A three-helix minibinder on a SnoaL-like domain: what each replacement did

The binder covered a mostly nonpolar surface on the target, a SnoaL-like domain-containing protein from Actinomycetota. One target helix offered a tryptophan, a phenylalanine and smaller nonpolar residues, with a glutamate among them. Around it lay a glycine-rich loop, a proline-rich loop and the chain's C-terminal end. The structures were computed models, and whether a replacement strengthened, weakened or kept binding was also judged by computation, not measured. Whether any of these designs really binds is unknown.

Target sequence: MDLQEISDRLEIEGVLVRYTRAIDAGDWDALDSVFTPDAEIDYTESGGIADTYPAVKAWLAEVLPAFFPRRMHSLAQVDARLDGDTAQVTAYFHNPMPLPEPGGADGPDATNIVEFGGLYHHTMVRTADGWRSRRLHEEIVWKRGL

Starting binder sequence: MRRKFEQSKVLVDFLIDNIPNPALRKEAMEIYEKLTKAMEKVVDDKDPEVRKKGFKEFRDGVYEALHKAIDERKKQ

In silico complex, binder last:
Amino acid sequence: MDLQEISDRLEIEGVLVRYTRAIDAGDWDALDSVFTPDAEIDYTESGGIADTYPAVKAWLAEVLPAFFPRRMHSLAQVDARLDGDTAQVTAYFHNPMPLPEPGGADGPDATNIVEFGGLYHHTMVRTADGWRSRRLHEEIVWKRGL
Amino acid sequence: MRRKFEQSKVLVDFLIDNIPNPALRKEAMEIYEKLTKAMEKVVDDKDPEVRKKGFKEFRDGVYEALHKAIDERKKQ
Repeated sequence: MDLQEISDRLEIEGVLVRYTRAIDAGDWDALDSVFTPDAEIDYTESGGIADTYPAVKAWLAEVLPAFFPRRMHSLAQVDARLDGDTAQVTAYFHNPMPLPEPGGADGPDATNIVEFGGLYHHTMVRTADGWRSRRLHEEIVWKRGL
Repeated sequence: MRRKFEQSKVLVDFLIDNIPNPALRKEAMEIYEKLTKAMEKVVDDKDPEVRKKGFKEFRDGVYEALHKAIDERKKQ
């Protein structure tokens, strides 16, 4: 493994990290450093939408925090298969999301939690600004809390 | 607000459809149907504060319906 491949693998993991931090913090503009402008994203297995990145970004900003204001994505088991300027990347994730109480404050306590465990399937590409995801499919392996 | 409401319904439909107990799922759906009808009356209101208040009531009602179903399931 040469220095370029080491750099690419570290950068690809950085894309995944930026994704989770952006989603969990509600920093939606930070997703511009994760996805290409024309990326295709499929969140339908967890009740989201499937569309291009601009439409999905709007959904993430307007709908997701309205119903799940607290989120904490954990990543594991990143498998990146590089082929020149593209990579097929899978990663496991777990996202527990407390269900807010009606009219209640969102403190650290949670009574009911809706959670998903699954895999992210990315096609990533090297761009002039670094690695970015061109395609994300969110596979749900299990869900619980309902 | 119309787009946010329509996309919110996709998510809420999914959550209710994934309630395992059929009786609890039906009860949550009935509450949700009333909430959507109420939101529909205000979602296109010219006053943004009316739209925001309506959505907050819709959302809080959904939270309540989901908590009720989850809490009742835990007793079983």

In the starting model, the binder's first and third helices held the interface, and its second helix made no steady contact with the target. On helix 1, Leu11, Val12 and Phe14 supplied much of the nonpolar contact, reaching target residues Phe67 and Gly47, while Asn18 hydrogen-bonded to target Lys143. On helix 3, Phe55, Tyr63, Leu66 and His67 ran from target Ala66 and Phe67 towards the loop at Leu99, Pro100 and Pro102. Each mutant below was built on the working design, meaning the best one so far.

1. Here p.Arg3Ser and p.Gln7Asn were examined together, both near the start of helix 1. Binding to the target was predicted to be enhanced by the pair, so both were carried forward. Arg3 had made no steady contact with the target, whereas Ser3 hydrogen-bonded to target Glu62. Gln7 had only packed against target Trp59. Asn7 kept that packing, added a hydrogen bond from its own backbone to Trp59, and formed another to Glu62. Nearby, Leu11 moved off Gly47 and onto Trp59 and Phe68, while Phe14 lost Lys143 and Leu15 lost Leu146. A likely reason for the gain is that small polar side chains suited the charged Glu62, though the two replacements were not separated.

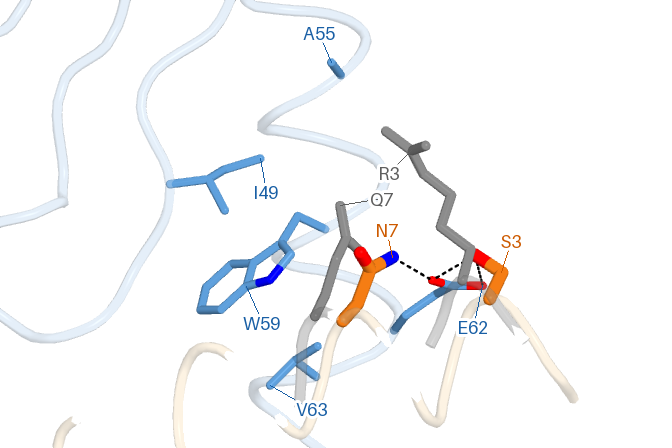
Close-up of p.Arg3Ser and p.Gln7Asn, with the old side chains in gray, the new ones in orange, and target residues including Trp59 and Glu62 in blue. Each close-up shows one of several predicted models, with close polar atoms joined by dashes; only those that persist from model to model count as bonds in the text.

2. Next came p.Pro20Ser, in the loop after helix 1, with p.Asp71Asn, near the end of helix 3. With both in the sequence, affinity was predicted to be about unchanged, and the working design stayed as it was. Pro20 had packed against target Leu146. Ser20 gave up that packing and instead hydrogen-bonded to the Leu146 backbone, through both its own backbone and its side chain. Asp71 and Asn71 each hydrogen-bonded to target Asn112. Exchanging nonpolar contact for hydrogen bonds at position 20 may have come out roughly even, and position 71 seemed not to need a charge.

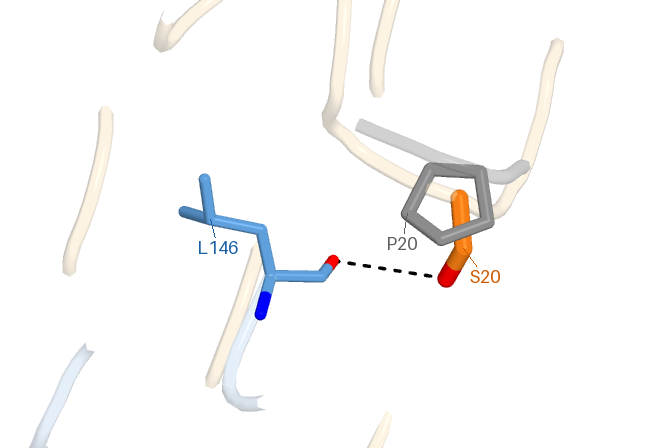
Close-up of p.Pro20Ser beside target Leu146.

3. This mutant combined p.Lys4Leu on helix 1 with p.Arg59Phe on helix 3. Binding to the target under the pair was predicted to be impaired, and neither was kept. Leu4 still packed against target Glu62, as Lys4 had, but without a positive charge to set against the acid. Phe59 kept Arg59's contact with target Phe67 and added Ala66. Its neighbor Phe55, however, lost both of those target residues, and His67 lost Glu101. The missing charge next to Glu62 may have contributed, but the pair does not show which replacement did the harm.

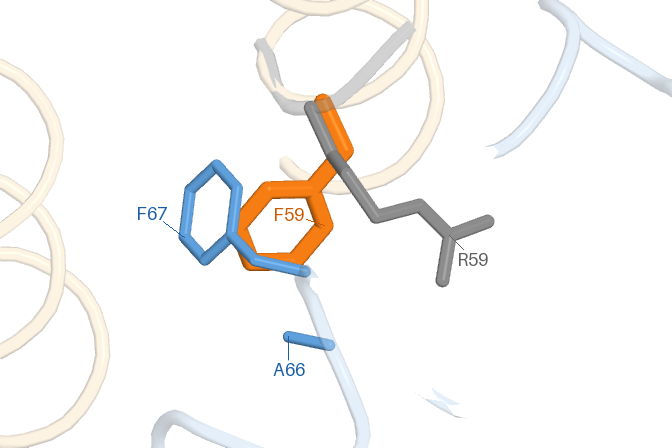
Close-up of p.Arg59Phe beside target Ala66 and Phe67.

4. Two nonpolar side chains on helix 3 were shortened, by p.Phe58Leu and p.Leu66Val. Introduced into the binder, they gave an affinity predicted to be compromised, and the working design was retained. Phe58 had only grazed target Phe67, and Leu58 made no steady contact at all. Val66 still packed against target Leu99, as Leu66 had. Elsewhere, Leu11 lost Trp59, Phe14 lost Glu45 and Val62 lost Phe67, while Val10 picked up Trp59. Reduced nonpolar bulk is a plausible cause, but the direct contacts changed little and do not say which position mattered.

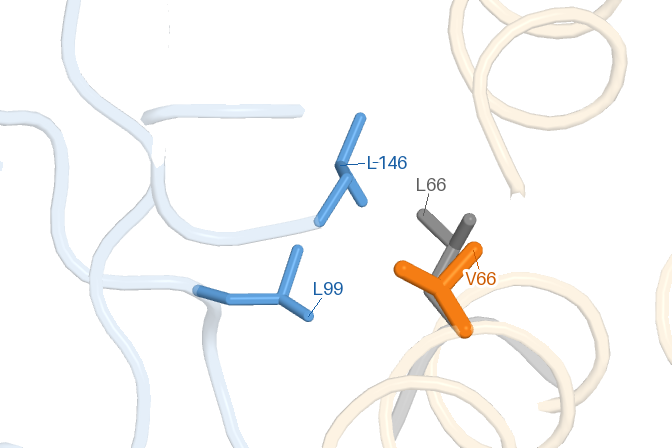
Close-up of p.Leu66Val, with target Leu99 and Leu146 drawn.

5. Helix 3 was changed again, with p.Arg59His and p.Glu64Lys. The binder bearing both was predicted to stick to the target worse than the working design, so they were dropped. His59 kept the packing against target Phe67 and gained a side-chain hydrogen bond to the backbone of Ala66. Lys64 packed against target Pro102, which Glu64 had only just reached. In return, Phe55 lost Ala66 and Asp60 lost Pro102. The new local contacts therefore did not bring a predicted gain, and the contact changes alone do not explain the loss.

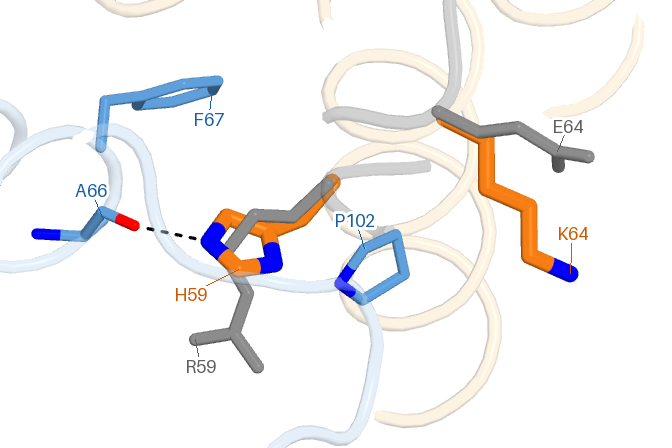
Close-up of p.Arg59His and p.Glu64Lys, with target Ala66, Phe67 and Pro102 drawn.

6. The next mutant carried p.Thr36Ile on helix 2 and p.Tyr63Leu on helix 3. Assessed together, they gave a binder predicted to outperform the working design, and both were carried forward. Position 36 made no steady contact with the target before or after. Tyr63 had packed against target Phe67, Leu99, Pro100 and Pro102, and its side chain had hydrogen-bonded to the backbone of Ala66. Leu63 lost the hydrogen bond and Phe67 but held Leu99, Pro100 and Pro102. A purely nonpolar side chain may suit that patch well. Even so, the contact list shrank, so it does not account for the gain, and any share owed to Ile36 is unknown.

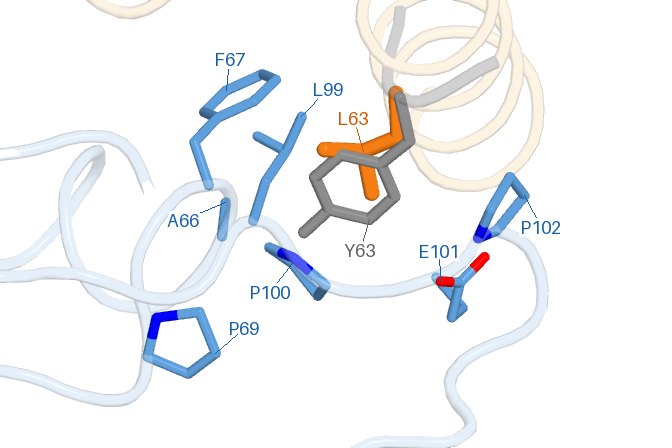
Close-up of p.Tyr63Leu against target residues including Ala66, Phe67, Leu99, Pro100 and Pro102.

7. Here p.Leu63Ala and p.Arg73His, both on helix 3, were examined. Binding to the target was predicted to be largely unaffected, and the working design did not change. Ala63 kept only Pro100 of the three target residues that Leu63 had packed against. His73 made no steady contact, whereas the side chain of Arg73 had hydrogen-bonded to the backbone of target Gly145 and Leu146. Around them, Arg59 gained Pro100, and His67 gained Pro102 and Thr111 but lost its hydrogen bond to the Leu99 backbone. These shifts may have offset the losses. The result suggests that the lost contacts were worth less than their number implies.

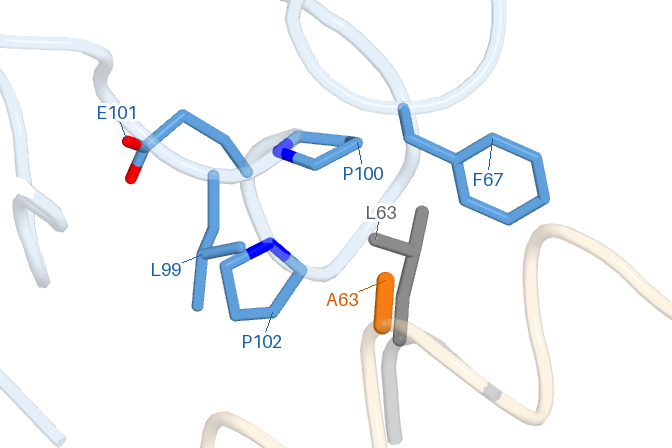
Close-up of p.Leu63Ala, with target residues including Leu99, Pro100 and Pro102 drawn.

8. This pair was p.Phe14Leu on helix 1 and p.Ile70Val on helix 3. Once both were in the sequence, affinity was predicted to be far lower, and neither was kept. Phe14 had packed against target Glu45, Ser46, Gly47 and Phe116. Leu14 held only Ser46 and Gly47. Val70 kept both of Ile70's partners, Asn112 and Leu146. Leu11 also lost Trp59, while Leu15 gained Leu146. Losing the large aromatic ring at position 14 is the likelier cause, since the contacts at position 70 were preserved, but the two were not tested apart.

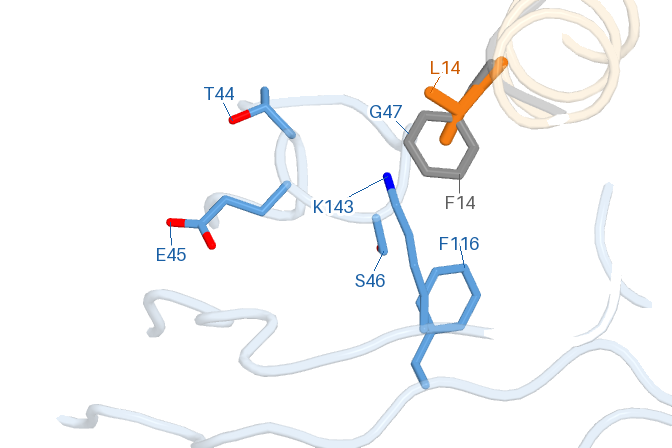
Close-up of p.Phe14Leu, with target residues including Glu45, Ser46, Gly47 and Phe116 drawn.

9. The mutant here joined p.Leu15Glu on helix 1 to p.Arg59Met on helix 3. Binding to the target under the pair was predicted to be severely impaired, and the working design stood. Leu15 had packed against target Phe68, and Glu15 packed against Leu146 instead. Met59 touched the same target residues as Arg59, Ala66 and Phe67. Leu11 lost Phe68, Phe14 lost Phe116 and Phe55 lost Ala66. A charged side chain placed among nonpolar residues probably carried a cost, although the part played by Met59 was not isolated.

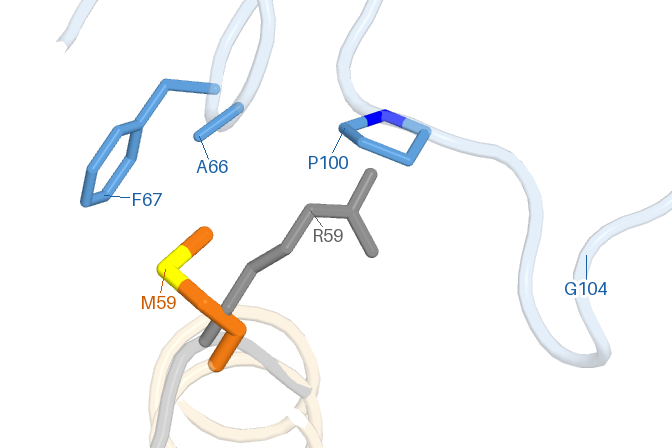
Close-up of p.Arg59Met, with target residues including Ala66 and Phe67 drawn.

10. Here p.Val10Gln on helix 1 was paired with p.Pro20Phe in the following loop. Introduced into the binder, they gave an affinity predicted to be compromised, and both were dropped. Gln10 still packed against target Ile49, as Val10 had, and added a side-chain hydrogen bond to the backbone of Gly48. Phe20 lost Pro20's packing on target Leu146 and made a backbone-to-backbone hydrogen bond there instead. Leu11 lost Trp59 and His67 lost Pro100. Putting a polar side chain against Ile49 may have cost more than its new hydrogen bond returned, but Phe20 could equally have been responsible.

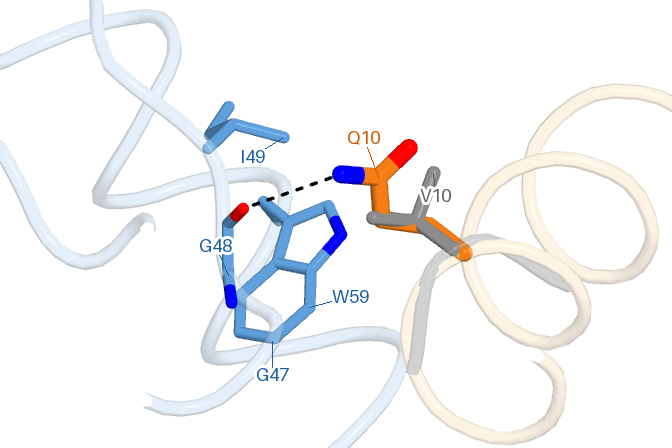
Close-up of p.Val10Gln, with target residues including Gly48 and Ile49 drawn.

11. Helix 3 next received p.Glu64Ala and p.Arg73Gln. The binder bearing both was predicted to stick to the target about as well as the working design, which was kept. Both Glu64 and Ala64 sat at the very edge of contact with target Pro102. Gln73 lost Arg73's hydrogen bonds to the backbone of Gly145 and Leu146, leaving only a faint touch on Leu146. The arginine's contacts at this end of the target may therefore have added little net binding, perhaps because a charged side chain gives up water to make them.

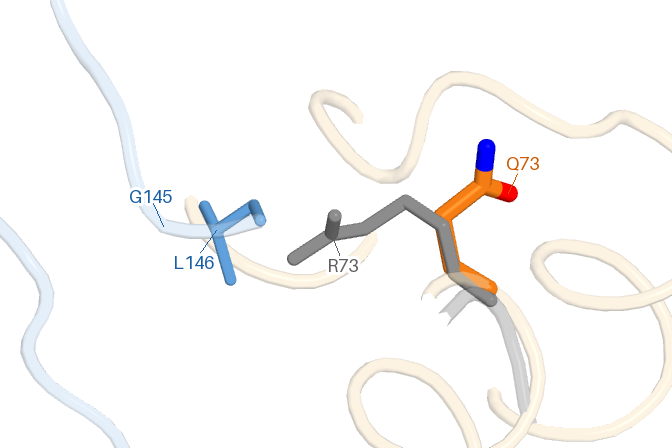
Close-up of p.Arg73Gln beside target Gly145 and Leu146.

12. The nonpolar side chains at two positions were reshaped by p.Leu11Ile on helix 1 and p.Leu63Phe on helix 3. Assessed together, they gave a binder predicted to underperform the working design, and neither was adopted. Leu11 had packed against target Trp59, Val63, Phe67 and Phe68. Ile11 kept Trp59 and Val63, gained Gly47, and lost both phenylalanines. Phe63 held all of Leu63's contacts and added Phe67. Val62 lost Phe67 and His67 lost Pro100. The different shape of isoleucine may have fitted the aromatic patch less well, though Phe63 remains a possible cause.

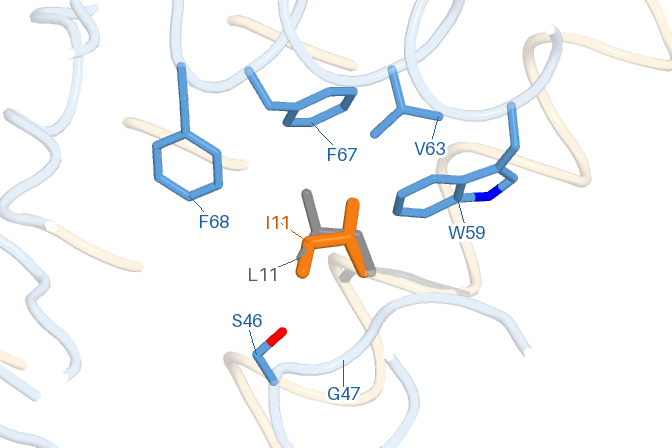
Close-up of p.Leu11Ile, with target residues including Trp59, Val63, Phe67 and Phe68 drawn.

13. This mutant held p.Val12Leu on helix 1 and p.Asp60Leu on helix 3. Binding to the target was predicted to be about the same with both present, so the working design remained. Leu12 packed against target Phe67 just as Val12 had, and Leu60 packed against Pro102 just as Asp60 had. The only other change was that Val62 lost Phe67. Position 60 seemed not to depend on its negative charge, which fits a contact made with a nonpolar proline.

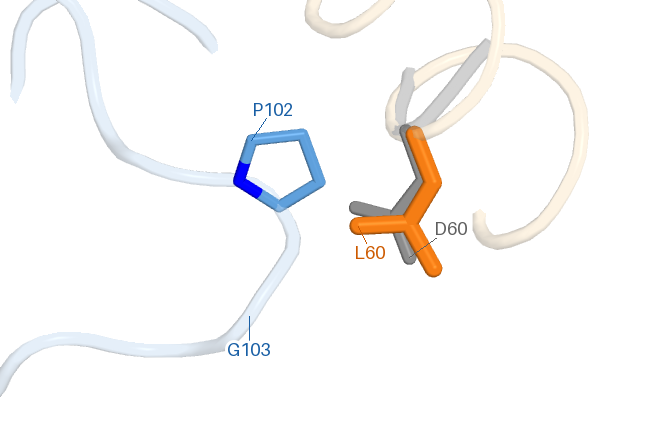
Close-up of p.Asp60Leu, with target Pro102 and Gly103 drawn.

14. Two helix 1 positions facing target Trp59 were altered by p.Asn7Ala and p.Leu11Phe. With both in the sequence, affinity was predicted to be lower, and they were set aside. Ala7 kept the backbone hydrogen bond to Trp59 but lost the packing there and the hydrogen bond to Glu62. Phe11 kept every contact of Leu11 and added target Gly47 and Leu64, while Val10 lost Ile49. Losing the polar group opposite Glu62 may explain part of the drop. The wider contact of Phe11 evidently did not make up for it, and may not have helped at all.

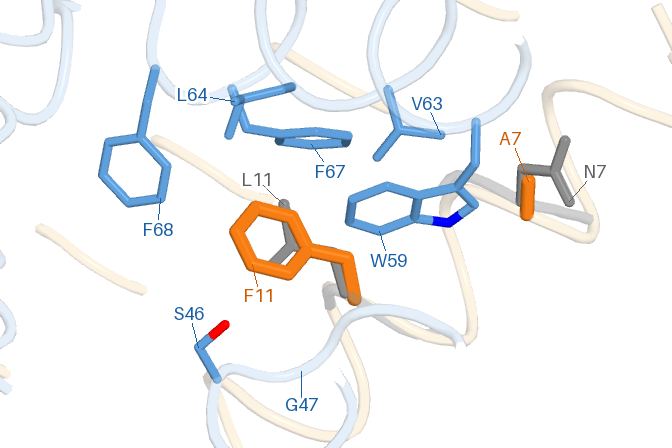
Close-up of p.Leu11Phe and p.Asn7Ala, with target residues including Trp59, Val63, Phe67 and Phe68 drawn.

15. Both replacements here, p.Arg59Val and p.Glu64Ala, removed a charge from helix 3. Binding to the target under the pair was predicted to be preserved, without a gain, and the working design was left alone. Val59 packed against target Ala66 and Phe67, as Arg59 had. Ala64 made a firmer contact with Pro102 than Glu64 did, and Phe55 lost Phe67. Since the partners of both residues here were nonpolar, neither charge appeared essential.

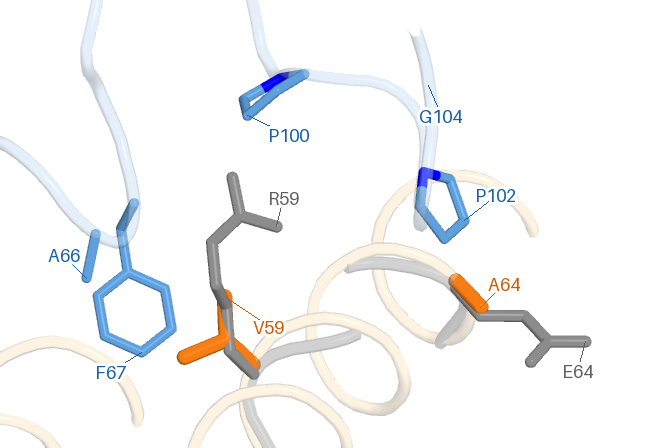
Close-up of p.Arg59Val and p.Glu64Ala, with target residues including Ala66, Phe67 and Pro102 drawn.

16. The pair p.Pro20Ser and p.Asp71Asn was tried again, now on a working design that also carried Ile36 and Leu63. Introduced into this binder, it gave an affinity predicted to be conserved, and again it was not adopted. Ser20 once more replaced packing on target Leu146 with hydrogen bonds to that residue's backbone, and Asn71 kept the hydrogen bond to Asn112. The same apparent balance of contacts in both backgrounds makes the tolerance of this pair more believable.

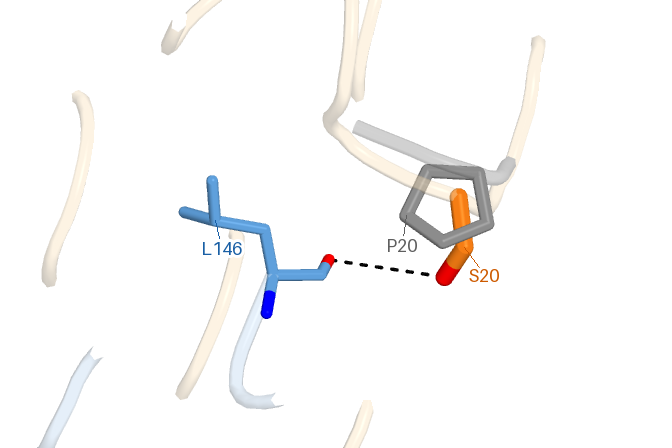
Close-up of p.Pro20Ser beside target Leu146, in the later background.

17. Here p.Lys52Glu, at the start of helix 3, accompanied p.Arg73Gln. The binder bearing both was predicted to stick to the target about as well as the working design, which was retained. Position 52 made no steady contact with the target in either form, so reversing its charge had no visible effect at the interface. Gln73 again lost the hydrogen bonds to the backbone of Gly145 and Leu146 and only grazed Leu146. As before, losing the arginine's polar contacts carried no clear predicted penalty.

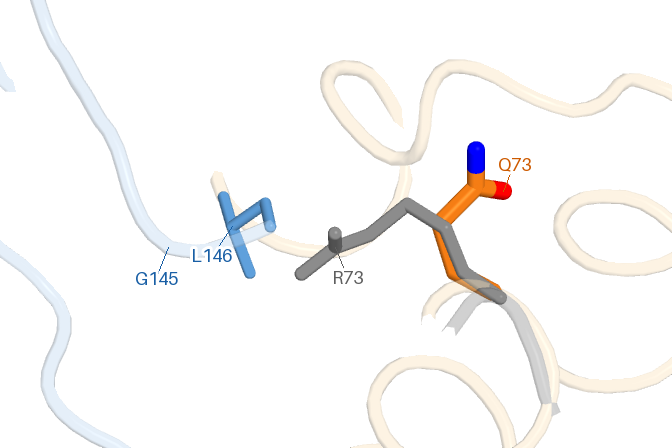
Close-up of p.Arg73Gln beside target Gly145 and Leu146, in the mutant that also carried p.Lys52Glu.

18. The mutant joined p.Phe14Thr on helix 1 to p.Lys74Asn near the end of helix 3. Assessed together, they gave a binder predicted to underperform the working design, and neither was carried forward. Thr14 kept only target Gly47, losing Glu45, Ser46 and Phe116. Asn74 barely reached Asn112, whereas Lys74 had hydrogen-bonded to it and to the backbone of Thr111. Leu11 gained a backbone-to-backbone hydrogen bond with Gly47, and Leu15 gained Leu146. Threonine's small size probably left much of the phenylalanine's surface unfilled, but the loss of Lys74 may also have counted.

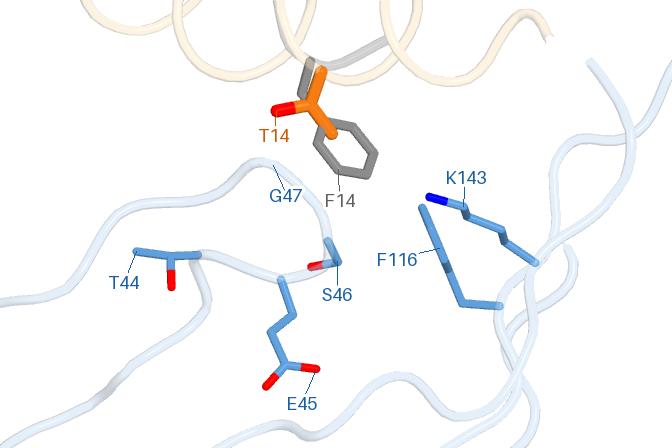
Close-up of p.Phe14Thr, with target residues including Glu45, Ser46, Gly47 and Phe116 drawn.

The best design overall was the mutant from paragraph 6, carrying p.Arg3Ser, p.Gln7Asn, p.Thr36Ile and p.Tyr63Leu. It was predicted to bind far better than the starting binder, and its modelled interface was a confident one.

Final binder sequence: MRSKFENSKVLVDFLIDNIPNPALRKEAMEIYEKLIKAMEKVVDDKDPEVRKKGFKEFRDGVLEALHKAIDERKKQ

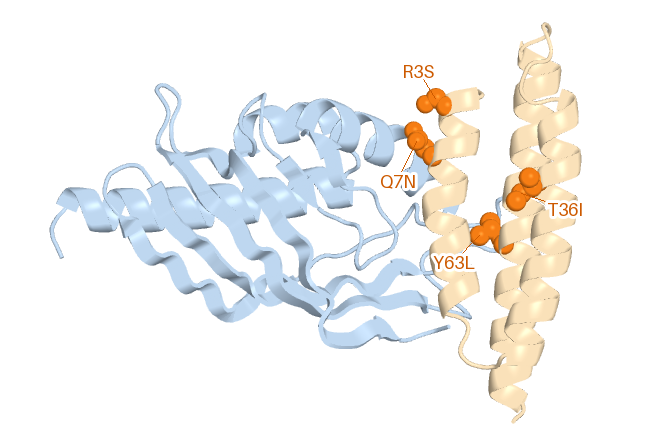
The whole final complex, with the target in pale blue, the binder in pale orange, and the side chains that differ from the start shown as orange spheres.

What this target wants from a binder

The predictions favored a nonpolar helix 1 with a small polar group near its start. Position 14 called most clearly for a large aromatic side chain: leucine and threonine both appeared in weakened pairs, each with a different partner. Leucine was the best residue seen at position 11, where isoleucine and phenylalanine both came with losses. Position 15 should stay nonpolar, since glutamate there accompanied a large drop, and valine looked safer than glutamine at position 10. At position 7, asparagine, which can reach target Glu62, was favored over glutamine and alanine. All these lessons come from paired replacements and keep that doubt.

On helix 3, position 63 faced target Leu99, Pro100 and Pro102. Leucine did well there, alanine was tolerated, and tyrosine and phenylalanine belonged to the weaker side of their comparisons. Position 59 gave no simple rule: valine was tolerated, but phenylalanine, histidine and methionine all sat in weakened pairs. His67 touched both the proline-rich loop and Asn112 and was never replaced, so its importance rests on contacts alone.

Some positions offered freedom. Glutamine at 73, serine at 20 with asparagine at 71, alanine at 64, and leucine at 12 and 60 all appeared in pairs predicted to be neutral, although opposing effects could hide inside a pair. The predictions advise against shrinking Phe14, placing a charge at position 15, or judging a replacement by how many contacts it gains.